Engineer: The target is a helix-hairpin-helix domain-containing protein, possibly just one domain of it: MMWVEFVKSRQGLAYFAGDIVKMDEENAKTLIDEGFVKPSQQPDESDLPIDLPARSALIKEGLISKDAVLAAKEVLTDIKGIGEKTAAEIIEILGK
The starting nanobody, numbered sequentially along the chain, is: EVQLVESGGGLVQAGGSLRLSCVASGIRISIRNLAWYRQPPGNERDWVATIKLDRTRYADSVKGRFTVSRDNAKNTLYLQMNSLEPEDTATYYCWDALLQIWGQGTLVTVSS

In silico complex, binder last:
């Protein structure tokens, strides 16, 4: 089992570009060779700034990269512990 | 505890329509990558449709006939199935990509 990130979607698979998933190494190798995925890190190893407001809540919901958090900007307040002010701070910090 | 519970399955004649529901608890569907899969009798589970934020994707076999959507206020994922064919007969499952958990499934039978 290894972690991969989808760089583009593939017919017959549920994932979008940017999705990070754990899959069998033989399947991962095939998808790497076909150009659909690249090797990645376990989701609890986040590239988000260490001092980002509500960092742990974002990671718990699977939002582990800047791009993933910004893609969810309209619904950040659905996450427990993230209100309008905190969501605005997160977007400002990451959106520069 | 995270749970996904499907409902809305049943017997329908070819050409008919059904709407499946998946009620989630323990997660907020608004931020999740959620999918519908189906398992025809005696076969493997096949991907049907995926929704993530404002994006959707469909298997070629259902494109134009099925629509995935959600109601964030009810924390419920939907699958609207139109122009049903006997080949659509299967147990339909809701699936969360992050936790890789499945619902219990709901049976759809399409008679000719």
């Amino acid at each position: 089992m290894m972690w991969v990130e989808f760089v583009k979607s593939r017919q017959g698979l549920a994932y979008f570009a940017g999705d990070i998933v754990k899959m069998d190494e033989e399947n991962a190798k095939t998808l790497i060779d076909e150009g659909f995925v690249k090797p990645s890190q376990q989701p609890d190893e986040s590239d988000l700034p260490i001092d980002l407001p509500a960092r742990s809540a974002l990671i718990k919901e699977g939002l582990i990269s800047k791009d993933a958090v910004l893609a969810a900007k309209e619904v950040l307040t659905d996450i427990k512990g993230i209100g309008e002010k905190t969501a605005a701070e997160i977007i400002e910090i990451l959106g520069k | 505890e995270v749970q996904l519970v499907e409902s809305g399955g049943g017997l329908v004649q070819a050409g008919g329509s059904l709407r499946l529901s998946c009620v989630a608890s323990g997660i907020r569907i608004s931020i999740r990558n959620l999918a519908w899969y189906r398992q025809p009798p005696g076969n493997e589970r096949d991907w049907v449709a995926t929704i993530k934020l404002d994006r959707t994707r469909y298997a070629d076999s259902v494109k134009g006939r099925f629509t995935v959507s959600r109601d964030n206020a009810k924390n419920t994922l939907y699958l609207q199935m139109n122009s049903l064919e006997p080949e659509d007969t299967a147990t339909y499952y809701c699936w969360d990509a992050l936790l890789q958990i499945w619902g219990q499934g709901t049976l759809v039978t399409v008679s000719s």

Analyst: All structures and effects here come from computed predictions, not measurements.

Engineer: What does R57S do in the binder's CDR2?

Analyst: Arg57 lies against target Ser9 and Phe16 and hydrogen-bonds to the backbone of target Arg10, Leu13 and Tyr15. Predicted affinity decreases, and the binding pose becomes uncertain. Serine is probably too small to replace either the bonds or the packing.

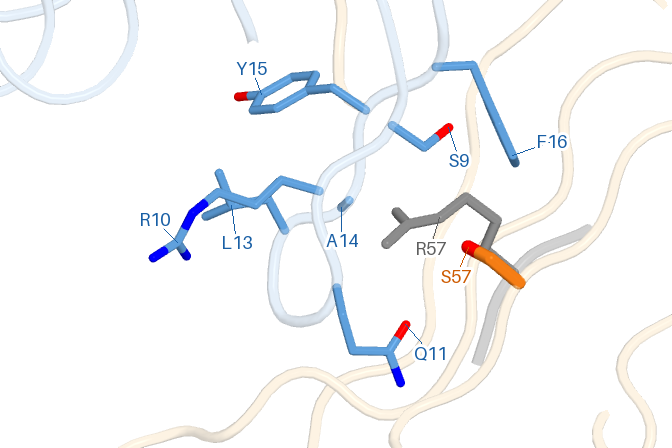
R57S beside target Ser9 to Phe16, with the old side chain gray, the new one orange and target residues blue. Each close-up shows one of several predicted models, with close polar atoms joined by dashes; the description keeps to bonds found in a majority of the models.

Engineer: What about R57F with Y58L?

Analyst: Alongside the Arg57 contacts, this alters Tyr58, which only grazes target Gln11. The pair scores far below the starting design, with no reliable pose. A rigid ring may fit this loop poorly, but either edit could be responsible.

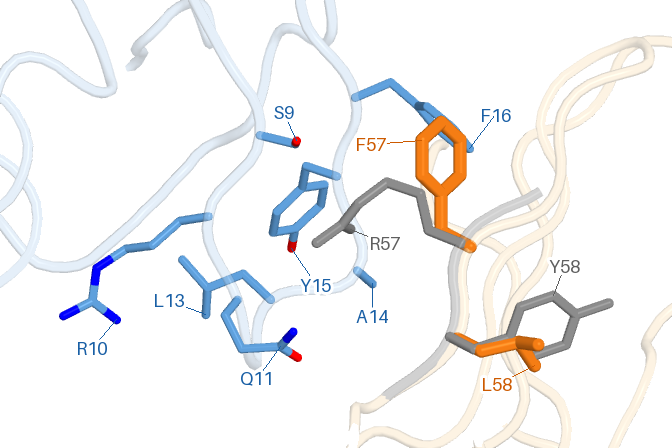
R57F and Y58L laid onto the earlier pose, near target Gln11 and Phe16.

Engineer: And S30W with R57I?

Analyst: Ser30, in CDR1, touches target Val75 and hydrogen-bonds to target Asp78, while Arg57 holds the loop already described. The combination is predicted to be very damaging, and no dependable complex emerges. Tryptophan could crowd the serine's site, though this round cannot separate the edits.

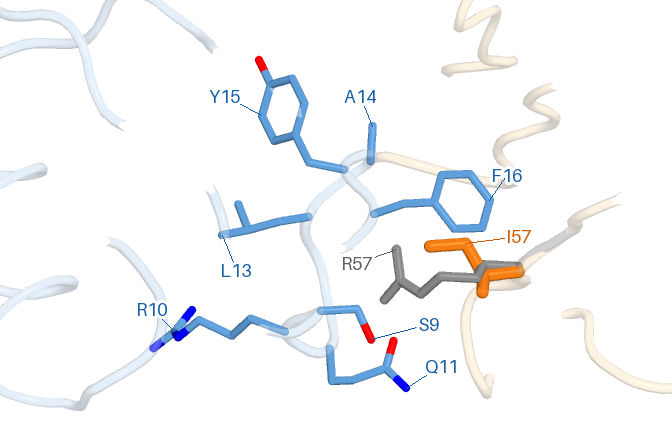
R57I laid onto the earlier pose, near target Ser9 to Phe16.

Engineer: How does T50I fare?

Analyst: Thr50, in CDR2, rests on target Ala14 and Phe16 and hydrogen-bonds to that alanine's backbone. The edit is predicted to impair binding and leaves the pose unsettled. Isoleucine is larger and lacks the hydroxyl, either of which might matter.

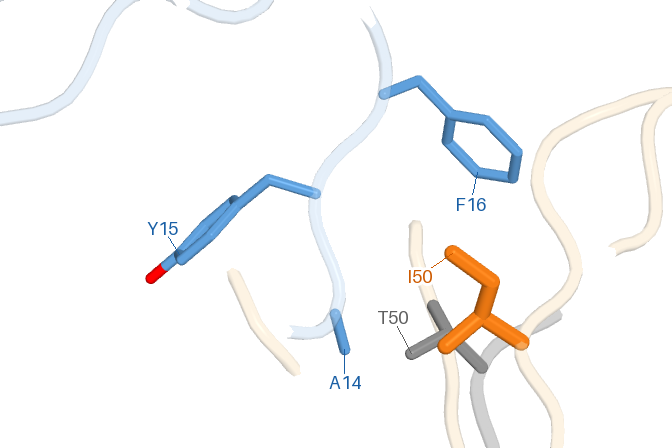
T50I beside target Ala14, Tyr15 and Phe16.

Engineer: Suppose A35Y comes with K52R?

Analyst: Ala35, in CDR1, just reaches target Ala14. Lys52, in CDR2, contacts target Phe16 and forms a salt bridge with target Asp19. Predicted affinity decreases, without a trustworthy pose. The charge is preserved, so added bulk is a plausible cause, at either position.

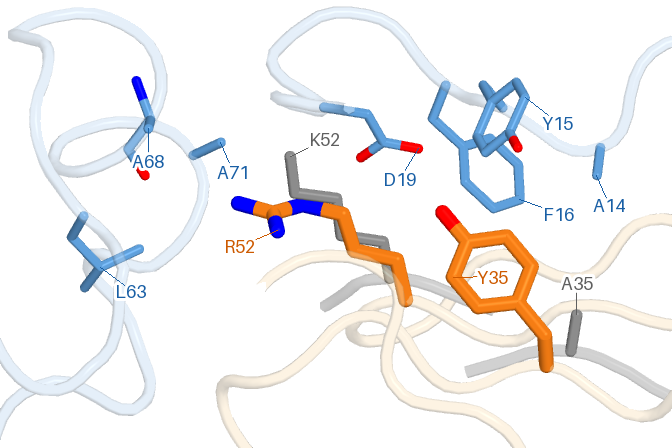
K52R and A35Y near target Ala14, Phe16 and Asp19.

Engineer: What happens with T50F and L98F?

Analyst: Thr50 sits on target Ala14 and Phe16, and Leu98, in CDR3, meets target Glu61 and Gly62. This variant scores well below the start and has no convincing placement. A ring at 50 may not fit, although the edit at 98 could contribute.

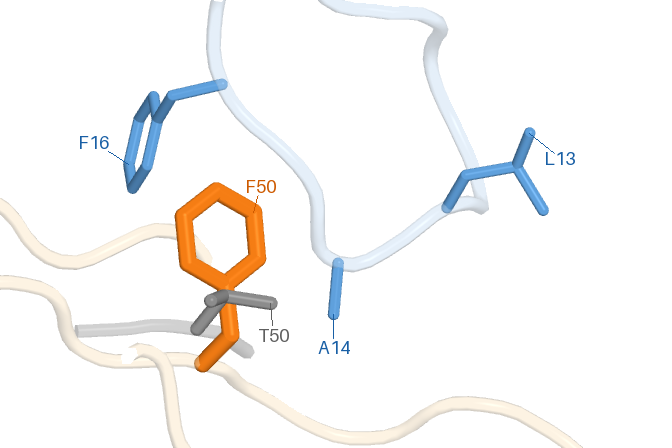
T50F beside target Leu13, Ala14 and Phe16.

Engineer: What of N33T with D54S?

Analyst: Asn33, in CDR1, hydrogen-bonds to target Asp19, while Asp54, in CDR2, has no lasting contact. The pair is predicted to be tolerated, scoring about the same. Neither new residue engages the target consistently, suggesting that the Asn33 bond contributes little here. The starting design remains the current lead.

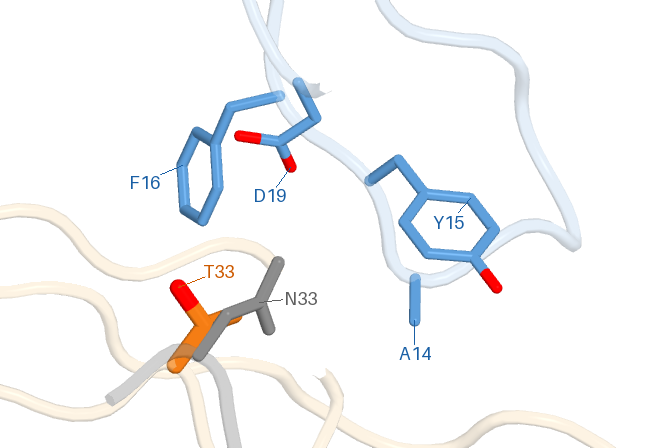
N33T near target Ala14, Phe16 and Asp19.

Engineer: What does R28T change?

Analyst: Arg28, in CDR1, only brushes target Asp78. Predicted affinity increases sharply, making this the current lead. Thr28 hydrogen-bonds to target Glu61 through both backbone and side chain, and nestles against target Asp78 and Ile79.

Nearby, binder Ile31 shifts from target Glu61 to Leu63, binder Arg32 packs against that glutamate, and binder Asn33 bonds to the backbone of target Ala14. A short polar residue apparently lets CDR1 seat closely, which seems more useful than a long positive side chain near these acids.

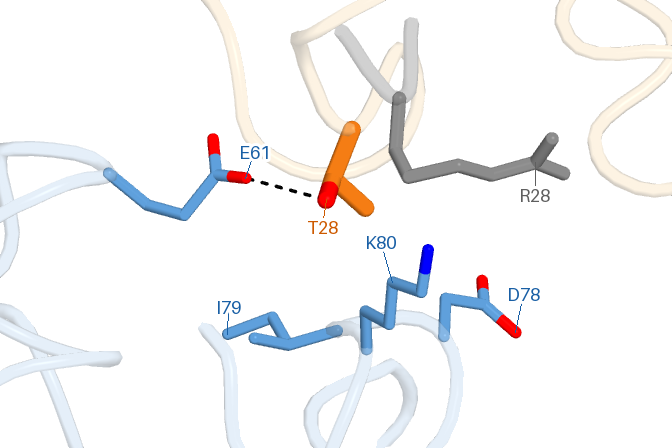
R28T among target Glu61, Asp78, Ile79 and Lys80.

Engineer: On that background, how do N33Q and T56F do?

Analyst: Asn33 now touches target Phe16 and bonds to target Asp19 and the Ala14 backbone. Thr56, in CDR2, skims target Phe16. Together they are predicted to improve binding, and both enter the current lead.

Gln33 keeps the same partners, and Phe56 remains peripheral. Binder Asp60 adds packing against target Gln11, while binder Lys52 loses its salt bridge. These contacts do not clearly explain the gain or assign it to one edit.

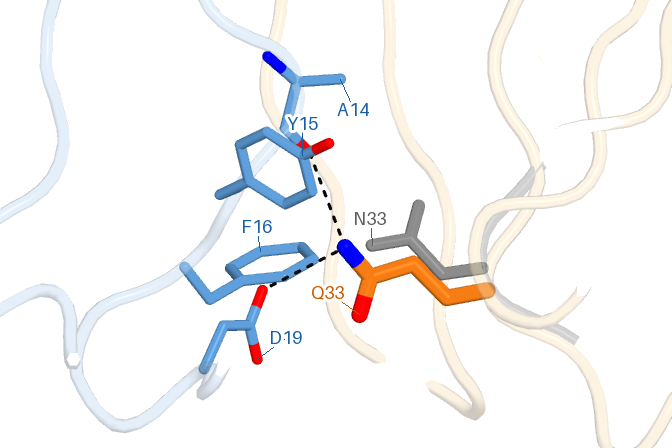
N33Q beside target Ala14, Phe16 and Asp19.

Engineer: What about T28R with Q33T?

Analyst: Thr28 engages target Glu61, Asp78 and Ile79, and Gln33 engages target Ala14, Phe16 and Asp19. The result scores far below the current lead. Arg28 hardly reaches the target and Thr33 makes no stable contact. Binder Ile31 leaves target Leu63, and binder Arg32 loses its bonds to the target backbone, although the Lys52 salt bridge returns. Earlier rounds point to position 28 as the main cause, but losing Gln33 may add to it.

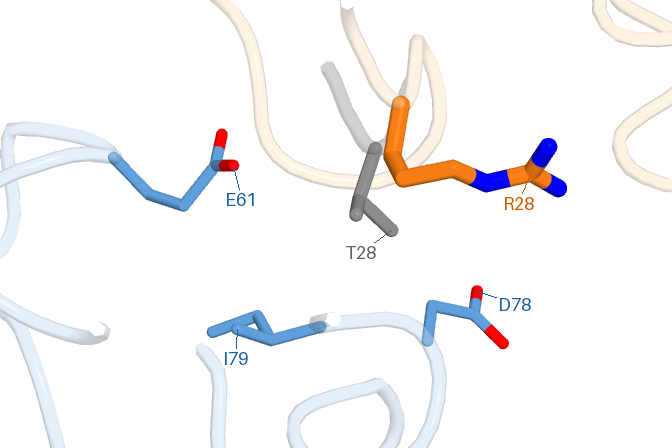
T28R near target Glu61, Asp78 and Ile79.

Engineer: And S30G alone?

Analyst: Ser30 contacts target Val75 and bonds to target Asp78. The edit is predicted to be damaging. Glycine loses the bond and scarcely meets the valine, so the small hydroxyl side chain appears useful. Extra loop flexibility could also cost something.

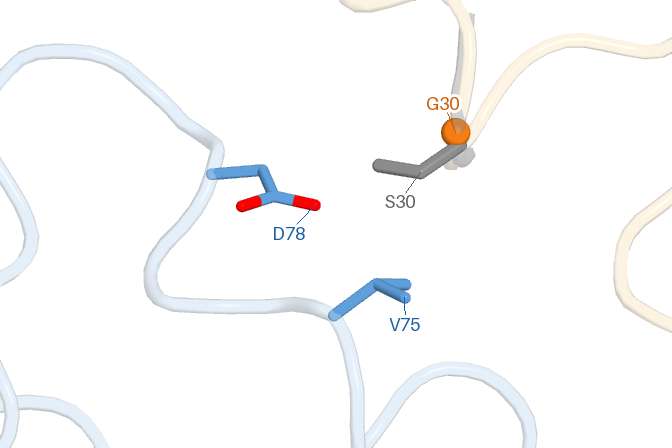
S30G beside target Val75 and Asp78.

Engineer: Where does R55L land?

Analyst: Arg55, in CDR2, leans on target Phe16. Predicted affinity is essentially unchanged, so the current lead keeps arginine. Leucine covers the same ring, and binder Lys52 regains its bridge to target Asp19. Position 55 seems to supply packing more than charge.

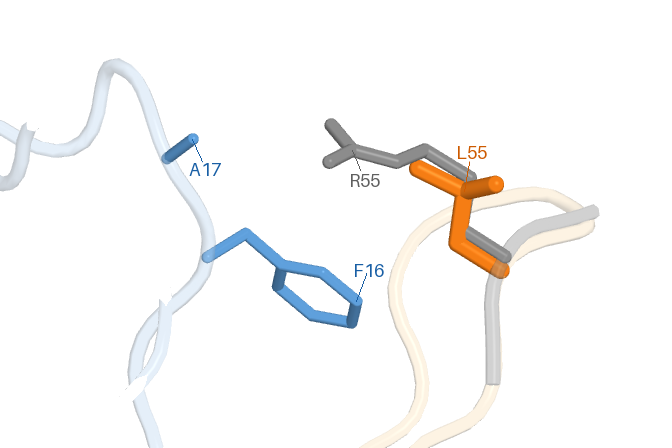
R55L beside target Phe16 and Ala17.

Engineer: How about I31W with R55V?

Analyst: Ile31 fits against target Leu63, Val75 and Ile79, while Arg55 contacts target Phe16. The pair is predicted to impair binding severely, leaving no credible pose. Tryptophan may overfill that hydrophobic patch, though valine could also be too short at 55.

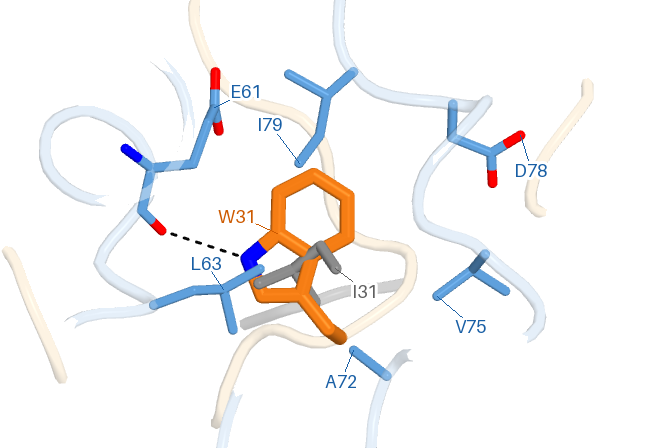
I31W among target Leu63, Val75 and Ile79.

Engineer: What follows from R32I?

Analyst: Arg32, in CDR1, packs against target Glu61, forms a salt bridge with it, and bonds to the backbone of target Lys60 and Glu61. Predicted affinity decreases steeply. Isoleucine keeps only a glancing contact with the glutamate, and the restored Lys52 bridge does not compensate. This site likely needs arginine's reach, charge and hydrogen-bond donors.

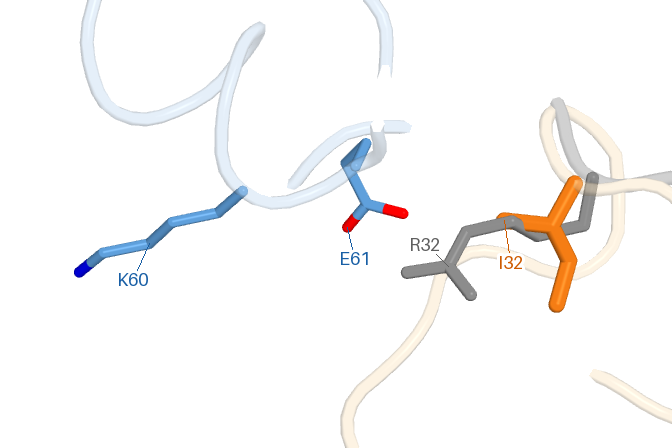
R32I beside target Lys60 and Glu61.

Engineer: And R57I by itself?

Analyst: Arg57 touches target Ser9 and Phe16, bonding to that serine and the backbone of target Arg10, Leu13 and Tyr15. The edit is predicted to be advantageous and joins the current lead.

Ile57 retains only the Phe16 packing, and binder Thr50 loses its hydrogen bond. However, binder Trp47 now touches target Gln11, and the backbone of binder Tyr58 bonds to that glutamine. A compact hydrophobic residue may let the loop settle differently while covering the ring, as serine could not. This casts suspicion on S30W in the earlier pairing, although the background has changed.

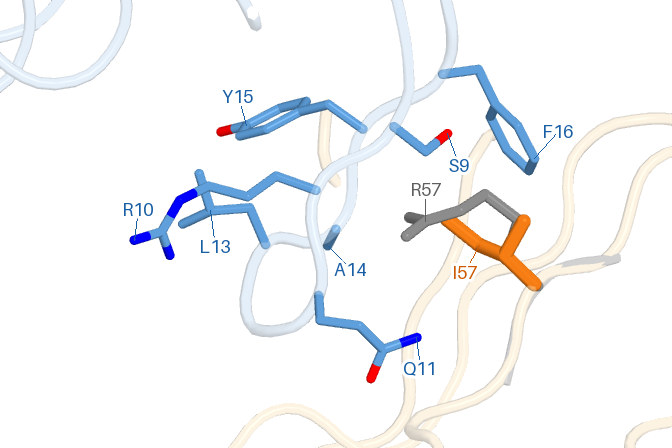
R57I near target Ser9, Gln11 and Phe16.

Engineer: What do T28K and Q33W give?

Analyst: Thr28 bonds to target Glu61 and packs against Asp78 and Ile79, while Gln33 bridges target Ala14 and Asp19 beside Phe16. The variant scores far below the current lead, and its placement is unreliable. Lysine may share arginine's difficulty at 28, and tryptophan may crowd 33, but neither is isolated.

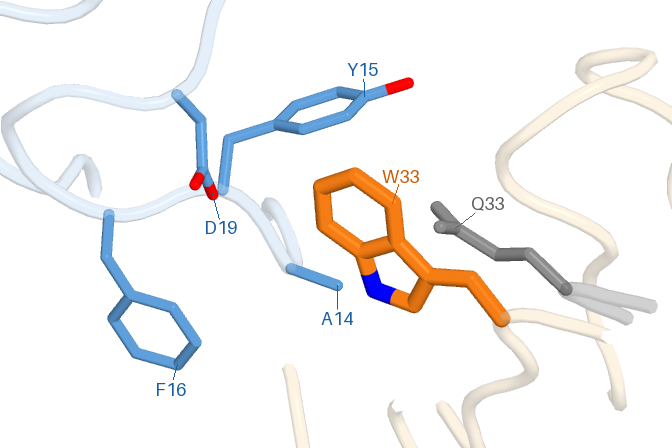
Q33W near target Ala14, Phe16 and Asp19.

Engineer: How does I29V with F56L compare?

Analyst: Ile29, in CDR1, has no persistent target contact, and Phe56 only grazes target Phe16. Predicted affinity increases, and both edits pass into the current lead. Val29 still stays clear of the target and Leu56 remains marginal, so the contacts leave this gain unexplained.

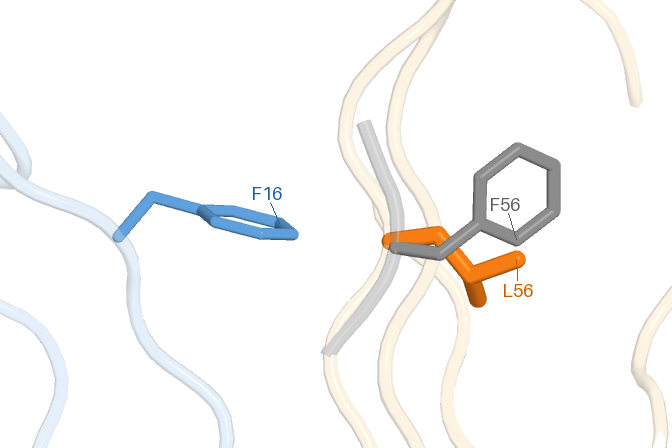
F56L beside target Phe16.

Engineer: What about T50Y with L98H?

Analyst: Thr50 packs against target Ala14 and Phe16, while Leu98 now lightly touches target Lys60, Glu61 and Gly62. The pair is predicted to be highly damaging, with no well-defined pose. Every variant enlarging position 50 has lost ground, even after its hydrogen bond disappeared. That suggests limited space, though His98 may share the blame.

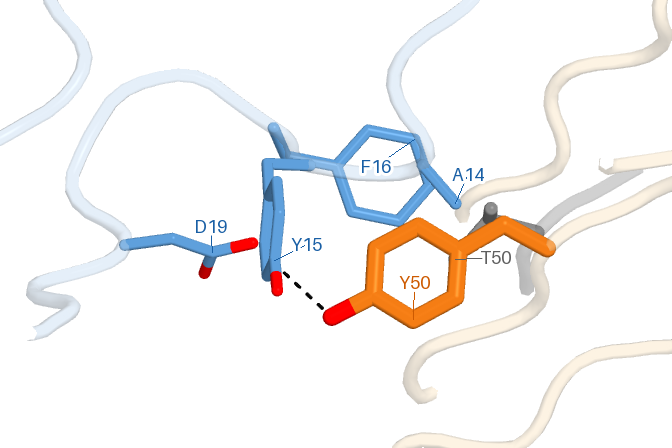
T50Y near target Ala14, Tyr15 and Phe16.

Engineer: Which design comes out best overall?

Analyst: The one carrying R28T, I29V, N33Q, T56L and R57I, which scores far above the start and has a confidently predicted interface: EVQLVESGGGLVQAGGSLRLSCVASGITVSIRQLAWYRQPPGNERDWVATIKLDRLIYADSVKGRFTVSRDNAKNTLYLQMNSLEPEDTATYYCWDALLQIWGQGTLVTVSS

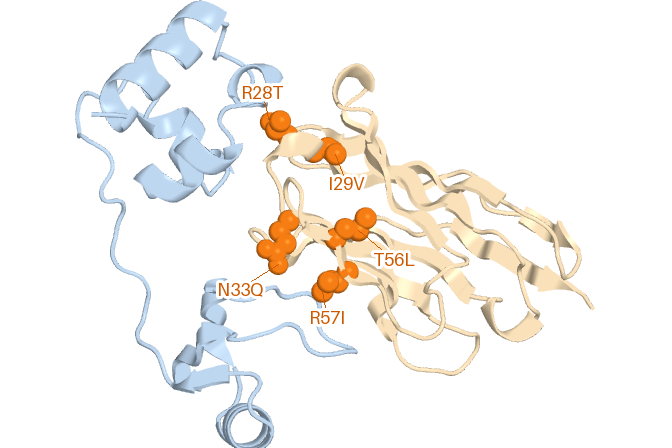
The final complex, with the target pale blue, the binder pale orange and side chains differing from the start as orange spheres.

Engineer: What does this target want from a binder?

Analyst: The predictions favor a close fit on two patches. Against target Glu61, Asp78 and their hydrophobic neighbors, they favor small hydroxyl residues at binder 28 and 30, arginine at 32, and isoleucine at 31, though that position was never varied alone.

Around target Ala14 and Phe16, they favor compact Thr50, aliphatic Ile57, and arginine or leucine at 55. Gln33 supplies hydrogen bonds, although its benefit is not isolated. Binder Tyr37, Trp47, Asp60 and Trp95 support the same target loop, and Leu53 covers target Ala71 and Ala72, but their alternatives are untested.

The predictions argue against long basic residues at 28, glycine at 30, a hydrophobic replacement at 32, extra bulk at 50 and serine at 57. Large rings at 30, 31 and 33 also look unfavorable, with the caveat that each came with a second edit.